The binder covered a patch of strands, loops and a short helical stretch on the SbsA Ig-like domain-containing protein from Poribacteria bacterium. Threonines and glycines lined the middle of this surface, with acidic residues on either side and a few hydrophobic side chains nearby. None of these binders was made or assayed, so all structures and binding effects are predictions.

Target sequence: MVPPDHTSPEITGGTVFDGEEDVDPEVINGGGVIEITFSEEVSGNIALQTEGGDDVGWIGKVEGTKGTLELVKGKEIGNETTYVIKGRVADAAGNKTDVSITFTTKGKE

Starting design, an 87-residue minibinder: SEAERDARFARRLARYIREMGEALLRVHLRKNGGRLPARDVERLVGEFLRRFEIKLTIYSPRRRALARRLAPEFVRRYRALLEARAQ

The two are predicted to dock like this:
């Protein structure tokens, strides 16, 4: 018998890390997907927001051990802008984690 | 200066890579009763490298090249961390 899981899901990787600066928006938009990897299977929601909390409009999905945000045409991220990946995920035991990953894009050259 | 910007990038990347590797180890330990079998060390190094390579895809060619020059040290440190923990 396995002990009860009292540990909340952790973020174990992803396209951007919290506090990342000088992110090239053309690379992100060109790839069209931002991913987050979790320590275990999770359910929940994620969204790409501006720093002020407005939804940018990418399509968020949480499935298995991954969260994905997919670019929607016309919703490309821009330069010199701070974005937040915001969400809440839970494991099968109900342990929850708030997702808050902030990154800032570089200026134009 | 360019050298100062490169140093800052390297420090931030190193911090992220260390934290990501530690999270992978924590997950493994939870699944294995607090243990890291010696046979799993190279598997974890492989997982670490795959995630590092995914991370690089968001960088400009110049930044990617810099990160690749740092990669042997990141791997060496992570492997040492795992070997110190392995049973």
């Amino acid at each position: 018998m396995v002990p009860p899981d009292h540990t909340s899901p952790e973020i174990t990787g992803g396209t951007v890390f919290d506090g990342e600066e000088d992110v090239d928006p053309e690379v992100i938009n060109g790839g069209g997907v931002i991913e987050i990897t979790f320590s275990e299977e999770v359910s929940g929601n994620i969204a790409l927001q501006t720093e002020g909390g407005d939804d940018v409009g990418w399509i968020g999905k949480v499935e298995g051990t991954k969260g994905t945000l997919e670019l929607v045409k016309g919703k490309e991220i821009g330069n010199e802008t701070t974005y937040v990946i915001k969400g809440r995920v839970a494991d099968a035991a109900g342990n929850k984690t708030d997702v808050s990953i902030t990154f800032t894009t570089k200026g134009k050259e | 200066s360019e050298a100062e910007r490169d140093a800052r990038f390297a420090r931030r990347l190193a911090r992220y890579i260390r934290e990501m590797g530690e999270a992978l180890l924590r997950v493994h330990l939870r699944k294995n009763g607090g243990r890291l079998p010696a046979r799993d060390v190279e598997r974890l190094v492989g997982e670490f490298l795959r995630r590092f390579e995914i991370k690089l895809t968001i960088y400009s060619p110049r930044r990617r090249a810099l990160a690749r020059r740092l990669a042997p040290e990141f791997v060496r440190r992570y492997r040492a961390l795992l070997e110190a923990r392995a049973q």

The binder's first helix reached from target Glu21, past Phe17, to Thr7, Glu10 and Ser39. Its second helix and the following loop met target Thr12, Thr15, Phe17, Glu20, Ile28 and Thr37. All changes were in the binder, and each mutant was made from and compared with the working design, the best one up to that point.

## Mutant 1

The changes were Arg15→Leu + Arg30→Asn + Lys55→Ile. In the first helix, Arg15 had no stable contact, while Arg30 touched target Thr7 and formed a salt bridge with Glu10. Lys55, in the second helix, hydrogen-bonded to the target's Thr15 backbone, lay against Phe17 and paired with Glu20.

The mutant ranked far lower and was dropped. It could not be placed reliably on the target. Losing positive charges beside acidic residues may have contributed, but no single change could be blamed.

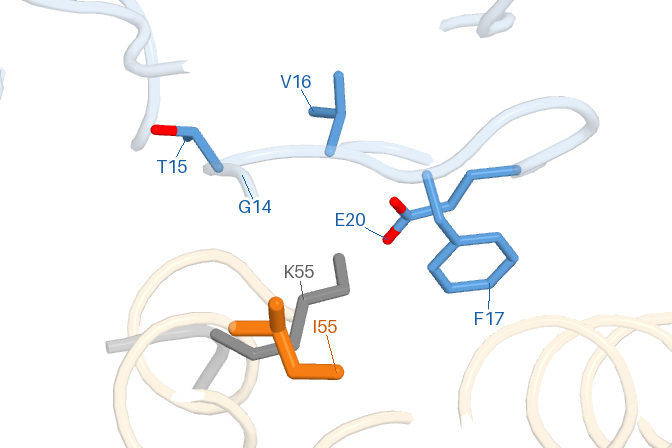
Lys55→Ile near target Thr15, Phe17 and Glu20, with the old side chain gray, the new one orange and target residues blue. In every panel, a dashed line is a polar contact in that particular model; the text counts only contacts that most of the models share.

## Mutant 2

Arg30→Ser shortened the side chain that met target Thr7 and Glu10. The ranking was about the same, and the working design kept arginine. Serine held no lasting contact, while binder Arg5 gained a salt bridge with target Asp22. The Arg30 contacts therefore seemed dispensable, or were offset by the new pair.

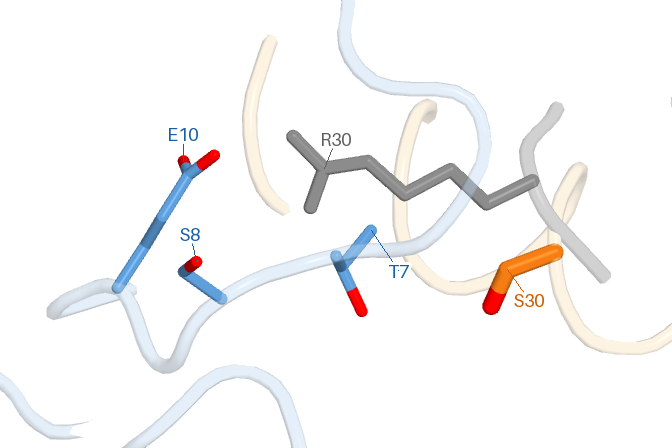
Arg30→Ser with target Thr7, Ser8 and Glu10.

## Mutant 3

Val27→Gln replaced a first-helix residue resting against target Ser39. The predicted effect was roughly neutral, and valine stayed. Glutamine preserved the contact and added a hydrogen bond to the Ser39 backbone. That bond may only have repaid the cost of taking the amide out of water.

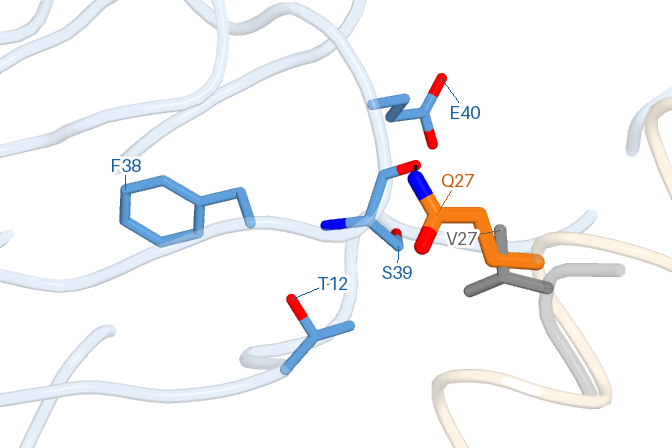
Val27→Gln beside target Thr12, Phe38, Ser39 and Glu40.

## Mutant 4

Ile58→Tyr altered the end of the second helix, where isoleucine touched target Thr15 and Ile28. This mutant ranked higher and became the working design. Tyrosine lay against target Thr15 and hydrogen-bonded to it. The new bond plausibly outweighed the loss of the Ile28 contact and of packing between binder Arg51 and target Thr12.

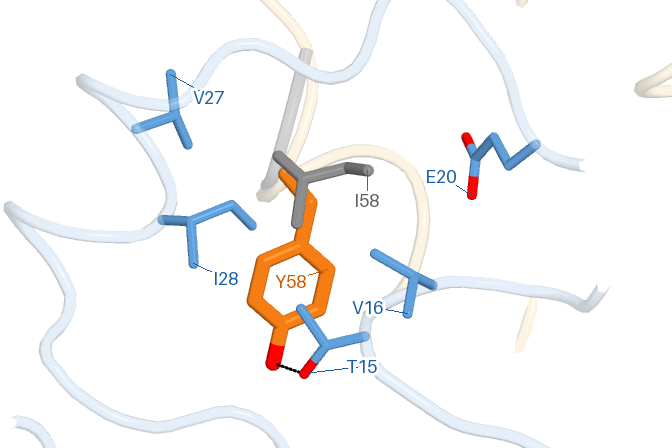
Ile58→Tyr among target Thr15, Val16, Glu20, Val27 and Ile28.

## Mutant 5

Ile17→Arg + Lys31→Arg + Thr57→Leu involved two first-helix residues without stable contacts and a second-helix threonine that grazed target Val27. The result was a poorer predicted binder and was set aside.

Arg17 and Leu57 held no lasting contact, and Arg31 only brushed target Ser39. Elsewhere, binder Arg12, Ala23 and Lys55 gained packing with target Gly19, Glu10 and Val16, respectively. The contacts did not explain the decline.

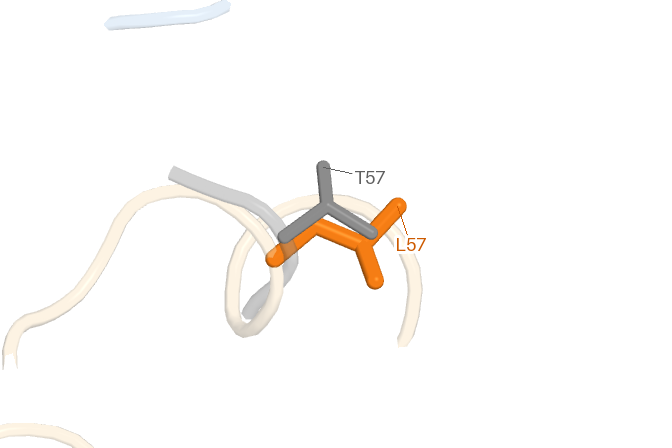
Thr57→Leu, with no target residue near enough to be drawn.

## Mutant 6

Val27→Leu + Arg51→Lys + Tyr58→Lys affected both contacting helices. Val27 had touched target Ser39, Arg51 had hydrogen-bonded to the side chain and backbone of target Thr12, and Tyr58 had engaged target Thr15.

The predicted effect was strongly negative, and the changes were discarded. No dependable bound arrangement emerged. Lysine may have reproduced neither arginine's bonding geometry nor tyrosine's ring surface, though the changes were not separated.

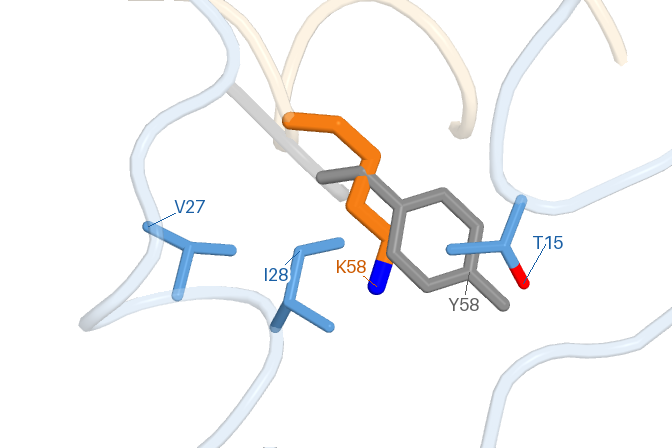
Tyr58→Lys with target Thr15, Val27 and Ile28.

## Mutant 7

Tyr16→Leu removed a first-helix ring that lay against target Phe17. The mutant ranked worse, so tyrosine remained. Leucine touched target Phe17 and Glu20, and binder Ile17 also reached Phe17, but binder Arg8 lost its salt bridge with target Glu21. A flat tyrosine ring probably fitted the phenylalanine better than a branched side chain did.

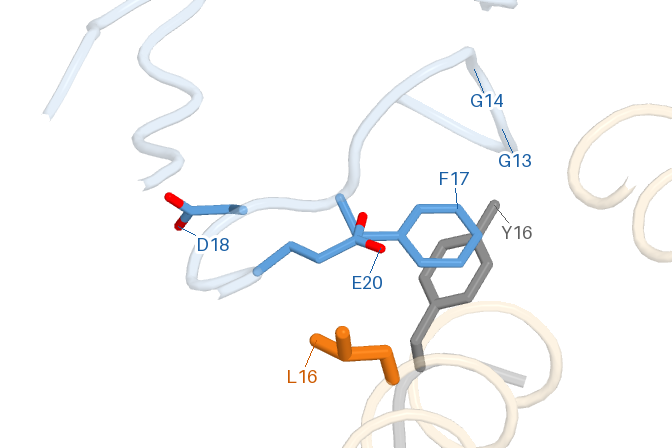
Tyr16→Leu near target Gly13, Gly14, Phe17 and Glu20.

## Mutant 8

This mutant combined Arg5→Asp + Tyr16→Ile + Arg51→Gln. In the working design, Arg5 of the first helix paired with target Asp22, Tyr16 met target Phe17, and Arg51 hydrogen-bonded to target Thr12. The combination ranked far lower and was not kept.

Asp5 had no stable partner, Ile16 touched target Phe17 and Glu20, and Gln51 only skimmed target Thr12, Gly13, Gly14 and Thr37. Binder Met20 reached target Phe17 and binder Arg63 bonded to the target's Asp22 backbone, but Arg8 lost target Glu21. The missing ring and an acid near an acidic loop were both plausible costs, with individual shares unknown.

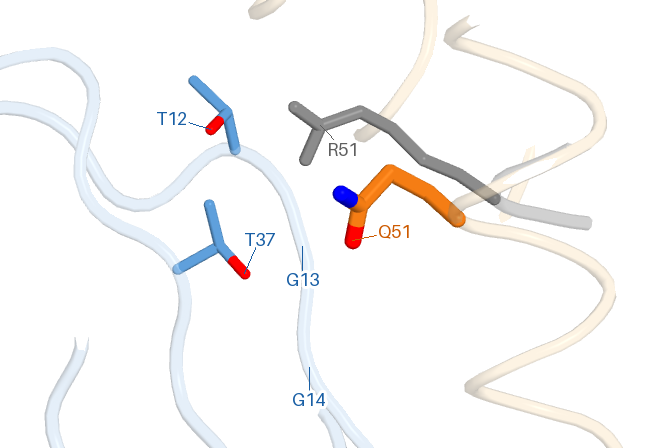
Arg51→Gln over target Thr12, Gly13, Gly14 and Thr37.

## Mutant 9

Arg51→Gln + Tyr58→Ile + Ser60→Gly replaced the hydrogen-bonding partners of target Thr12 and Thr15, along with a loop serine that grazed target Asp24. The mutant was a far better predicted binder and became the working design.

Gln51 lay against target Gly13 and Thr37 and hydrogen-bonded to Thr37 and the Gly14 backbone. The restored Ile58 nestled among target Val16, Val23 and Ile28, while Gly60 brushed target Val27. Binder Lys31 gained a bond to the target's Ser39 backbone, and binder Ile54 and Lys55 gained packing with target Gly14 and Val16, respectively. Arg12 no longer rested on target Glu21.

A shorter residue at 51 and a more flexible loop may have let the second helix settle closer. Because Gln51 had also appeared in mutant 8, the gain could not be assigned to it alone.

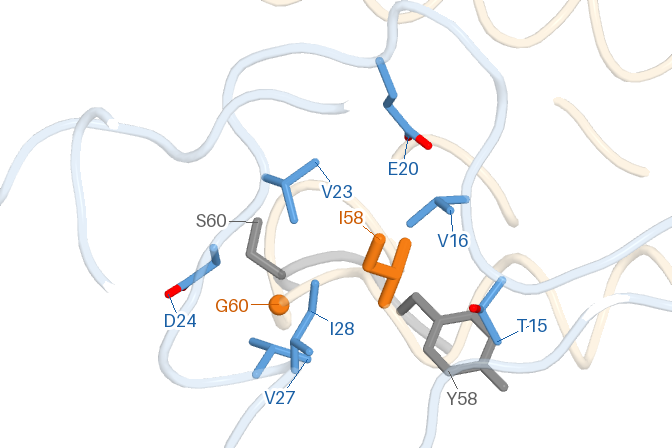
Tyr58→Ile + Ser60→Gly with target Val16, Val23, Asp24, Val27 and Ile28.

## Mutant 10

Tyr16→Trp enlarged the ring next to target Phe17. The predicted effect was negative, and tyrosine was retained. Tryptophan still met Phe17 and also reached target Gly13, so lost contact was not the explanation. Its bulk may have fitted less comfortably against the strand.

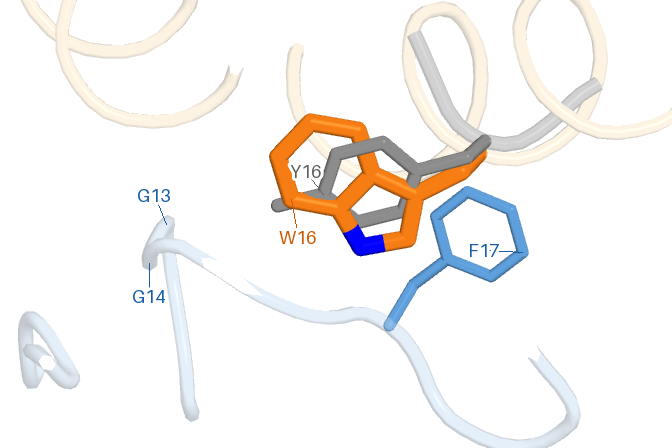
Tyr16→Trp beside target Gly13, Gly14 and Phe17.

## Mutant 11

Arg26→Leu replaced a first-helix arginine that formed a salt bridge with target Glu10. This mutant ranked far worse and was dropped. Leucine made only glancing contact with the glutamate and could not balance its charge. Given the tolerance of Arg30→Ser in the starting design, Arg26 appeared to be the more important partner of target Glu10.

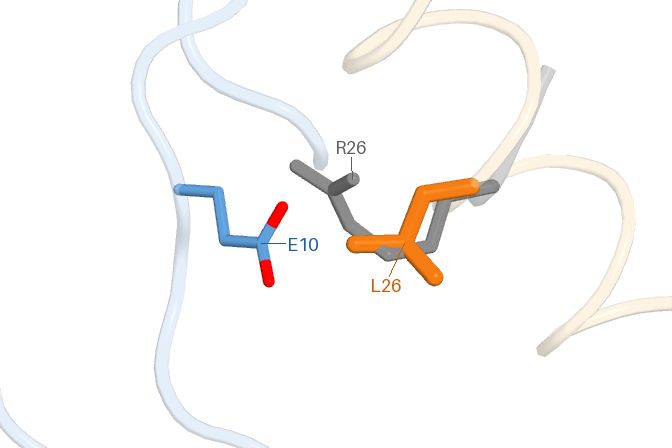
Arg26→Leu opposite target Glu10.

## Mutant 12

The changes were Met20→Pro + Arg30→Asp + Tyr59→Phe. Met20, in the first helix, had lightly touched target Thr12 and Gly13, and Arg30 had met target Thr7 and Glu10. Tyr59, in the loop, had hydrogen-bonded to target Glu20.

A far poorer predicted binder resulted, and the working design stood. The mutant's position on the target was uncertain. Any of the changes could have contributed: proline disrupts helices, aspartate would repel target Glu10, and phenylalanine lacks tyrosine's hydroxyl.

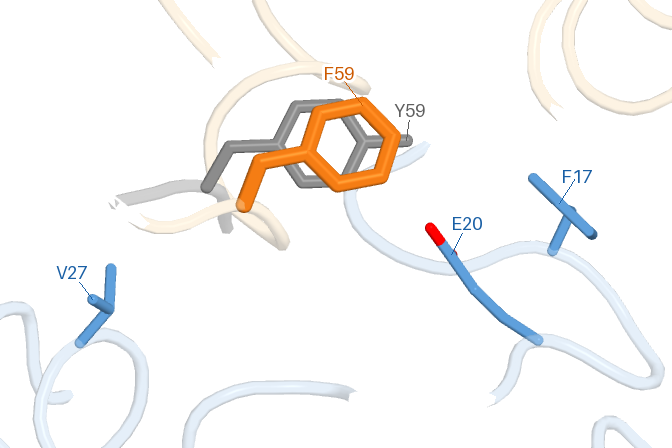
Tyr59→Phe, overlaid on the working design's pose, with target Phe17, Glu20 and Val27.

## Mutant 13

Tyr59→Glu exchanged the loop residue that hydrogen-bonded to target Glu20. It ranked far lower and was not carried forward. The new carboxylate sat close to that of Glu20, probably replacing attraction with repulsion. Binder Lys55 and Ile58 also lost contact with target Val16 and Val23, respectively. New contacts from binder Arg12, Tyr16 and Ile54 evidently did not compensate.

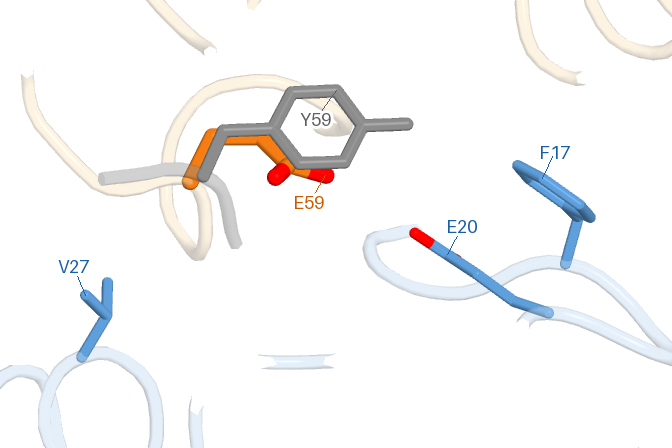
Tyr59→Glu near target Phe17, Glu20 and Val27.

## Mutant 14

Arg12→Thr shortened a first-helix residue that lay along target Phe17 and bonded to the Gly19 backbone. The mutant ranked worse, and arginine stayed. Threonine kept only the Phe17 contact. Binder Lys55 also lost packing with target Thr15 and Val16, and Tyr59 lost its bond to target Glu20. Arginine's reach may have helped to seat this target loop against both helices.

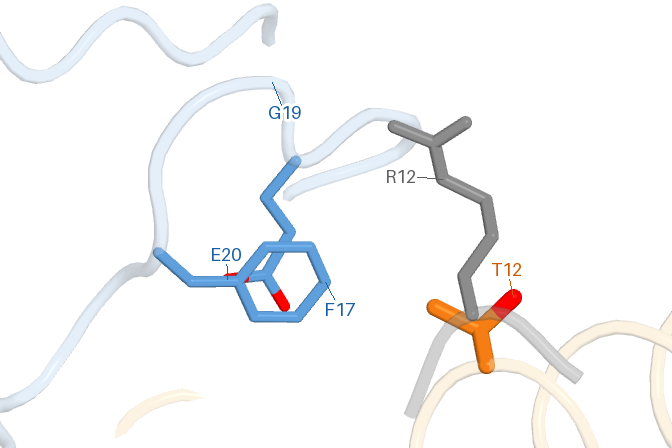
Arg12→Thr with target Phe17, Gly19 and Glu20.

## Mutant 15

Arg8→His changed the salt-bridge partner of target Glu21, early in the first helix. Predicted binding was essentially unchanged, and the working design kept arginine. Histidine hydrogen-bonded to the same glutamate, and binder Ile54 gained contact with target Glu35. A polar partner seemed sufficient at this edge of the interface.

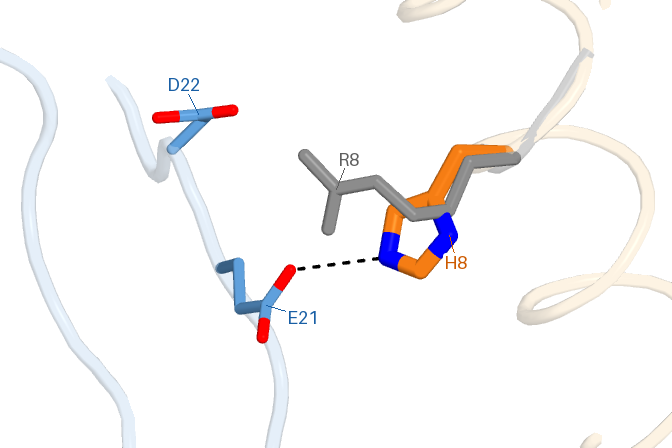
Arg8→His beside target Glu21 and Asp22.

## Mutant 16

This mutant carried Met20→Phe + Lys31→Trp + Ile54→Val. Met20 had grazed target Thr12 and Gly13, Lys31 had bonded to the target's Ser39 backbone, and Ile54, in the second helix, had covered target Gly14 and Thr15. The predicted effect was strongly negative, and none of the changes was kept.

Phe20 spread over target Thr12, Gly13, Gly14 and Phe17, Trp31 reached target Met1, Pro3 and Glu40, and Val54 kept isoleucine's partners. Although other contacts appeared, binder Arg8, Arg12 and Lys55 lost their links to target Glu21, Gly19 and Val16, respectively. The large rings may have shifted the binder into a less favorable fit.

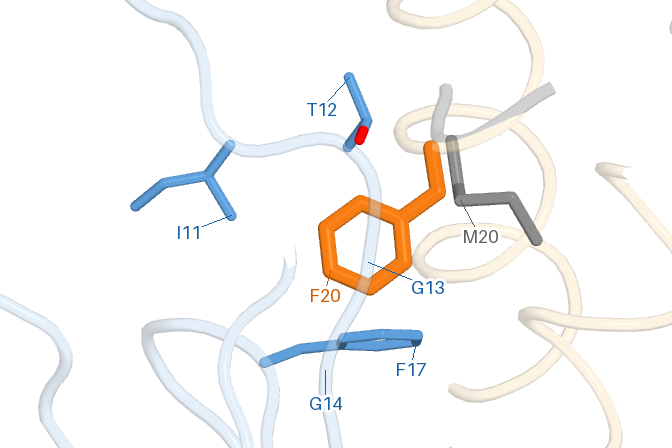
Met20→Phe over target Thr12, Gly13, Gly14 and Phe17.

## Mutant 17

Gln51→Leu removed the amide that lay against target Gly13 and hydrogen-bonded to Thr37 and the Gly14 backbone. The mutant ranked far worse, so glutamine remained. No reliable placement on the target was found. Since leucine is similar in size but nonpolar, the result suggested that glutamine's hydrogen bonds helped anchor the second helix.

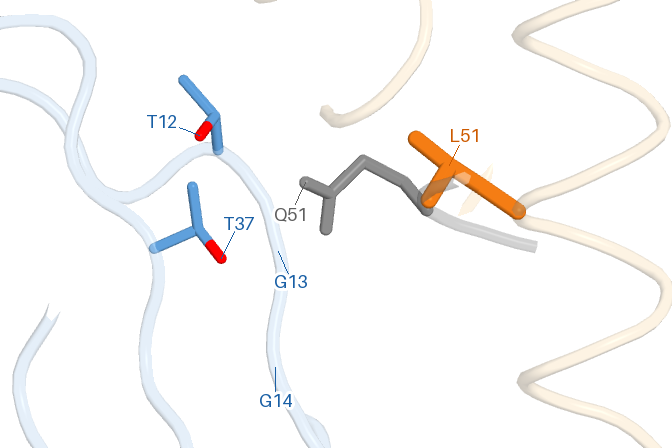
Gln51→Leu with target Thr12, Gly13, Gly14 and Thr37.

## Mutant 18

Tyr16→Asn put a small polar residue in place of the ring against target Phe17. This was a far poorer predicted binder and was discarded. Asparagine still touched Phe17, as did binder Ile17, but Arg8 lost its salt bridge with target Glu21 and Gln51 lost its hold on target Thr37. Despite new contacts from binder Arg12 and Lys55, the pattern suggested that tyrosine helped position the wider interface.

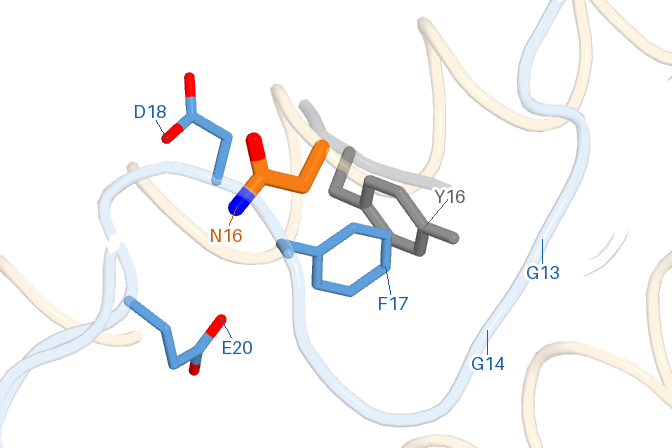
Tyr16→Asn near target Gly13, Gly14, Phe17 and Glu20.

## The final design

Mutant 9 was the best design overall and ranked far higher than the start. With position 58 back to isoleucine, its net changes were Arg51→Gln + Ser60→Gly.

Final sequence: SEAERDARFARRLARYIREMGEALLRVHLRKNGGRLPARDVERLVGEFLRQFEIKLTIYGPRRRALARRLAPEFVRRYRALLEARAQ

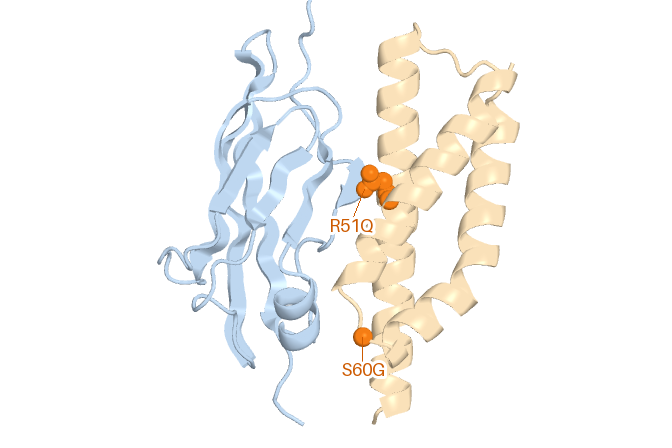
The final complex, with the target pale blue, the binder pale orange and the changes Arg51→Gln + Ser60→Gly as orange spheres.

## What the predictions favored

At the center, the predictions favored a glutamine at binder position 51, hydrogen-bonding to target Gly14 and Thr37. In the confidently modelled final interface, binder Ile54 covered target Gly14 and Thr15, and Ile58 met the hydrophobic patch of target Val16, Val23 and Ile28. Binder Lys55 lay across the target's Thr15–Phe17 stretch and paired with Glu20. Positions 54, 55 and 60 were never changed alone, so their separate contributions remained uncertain. Against target Phe17, tyrosine at binder position 16 ranked above leucine, tryptophan and asparagine.

Around this center, the predictions favored complementary polar groups: Arg26 for target Glu10, Tyr59 for target Glu20, and the long Arg12 for the target's Gly19 backbone. Binder positions 8, 27 and 30 each tolerated a polar substitute. The changes to avoid were an acid facing target Glu20, a nonpolar residue such as leucine at 26 or 51, and a shorter side chain at 12 or 16. Added bulk often produced more contact without improving predicted binding.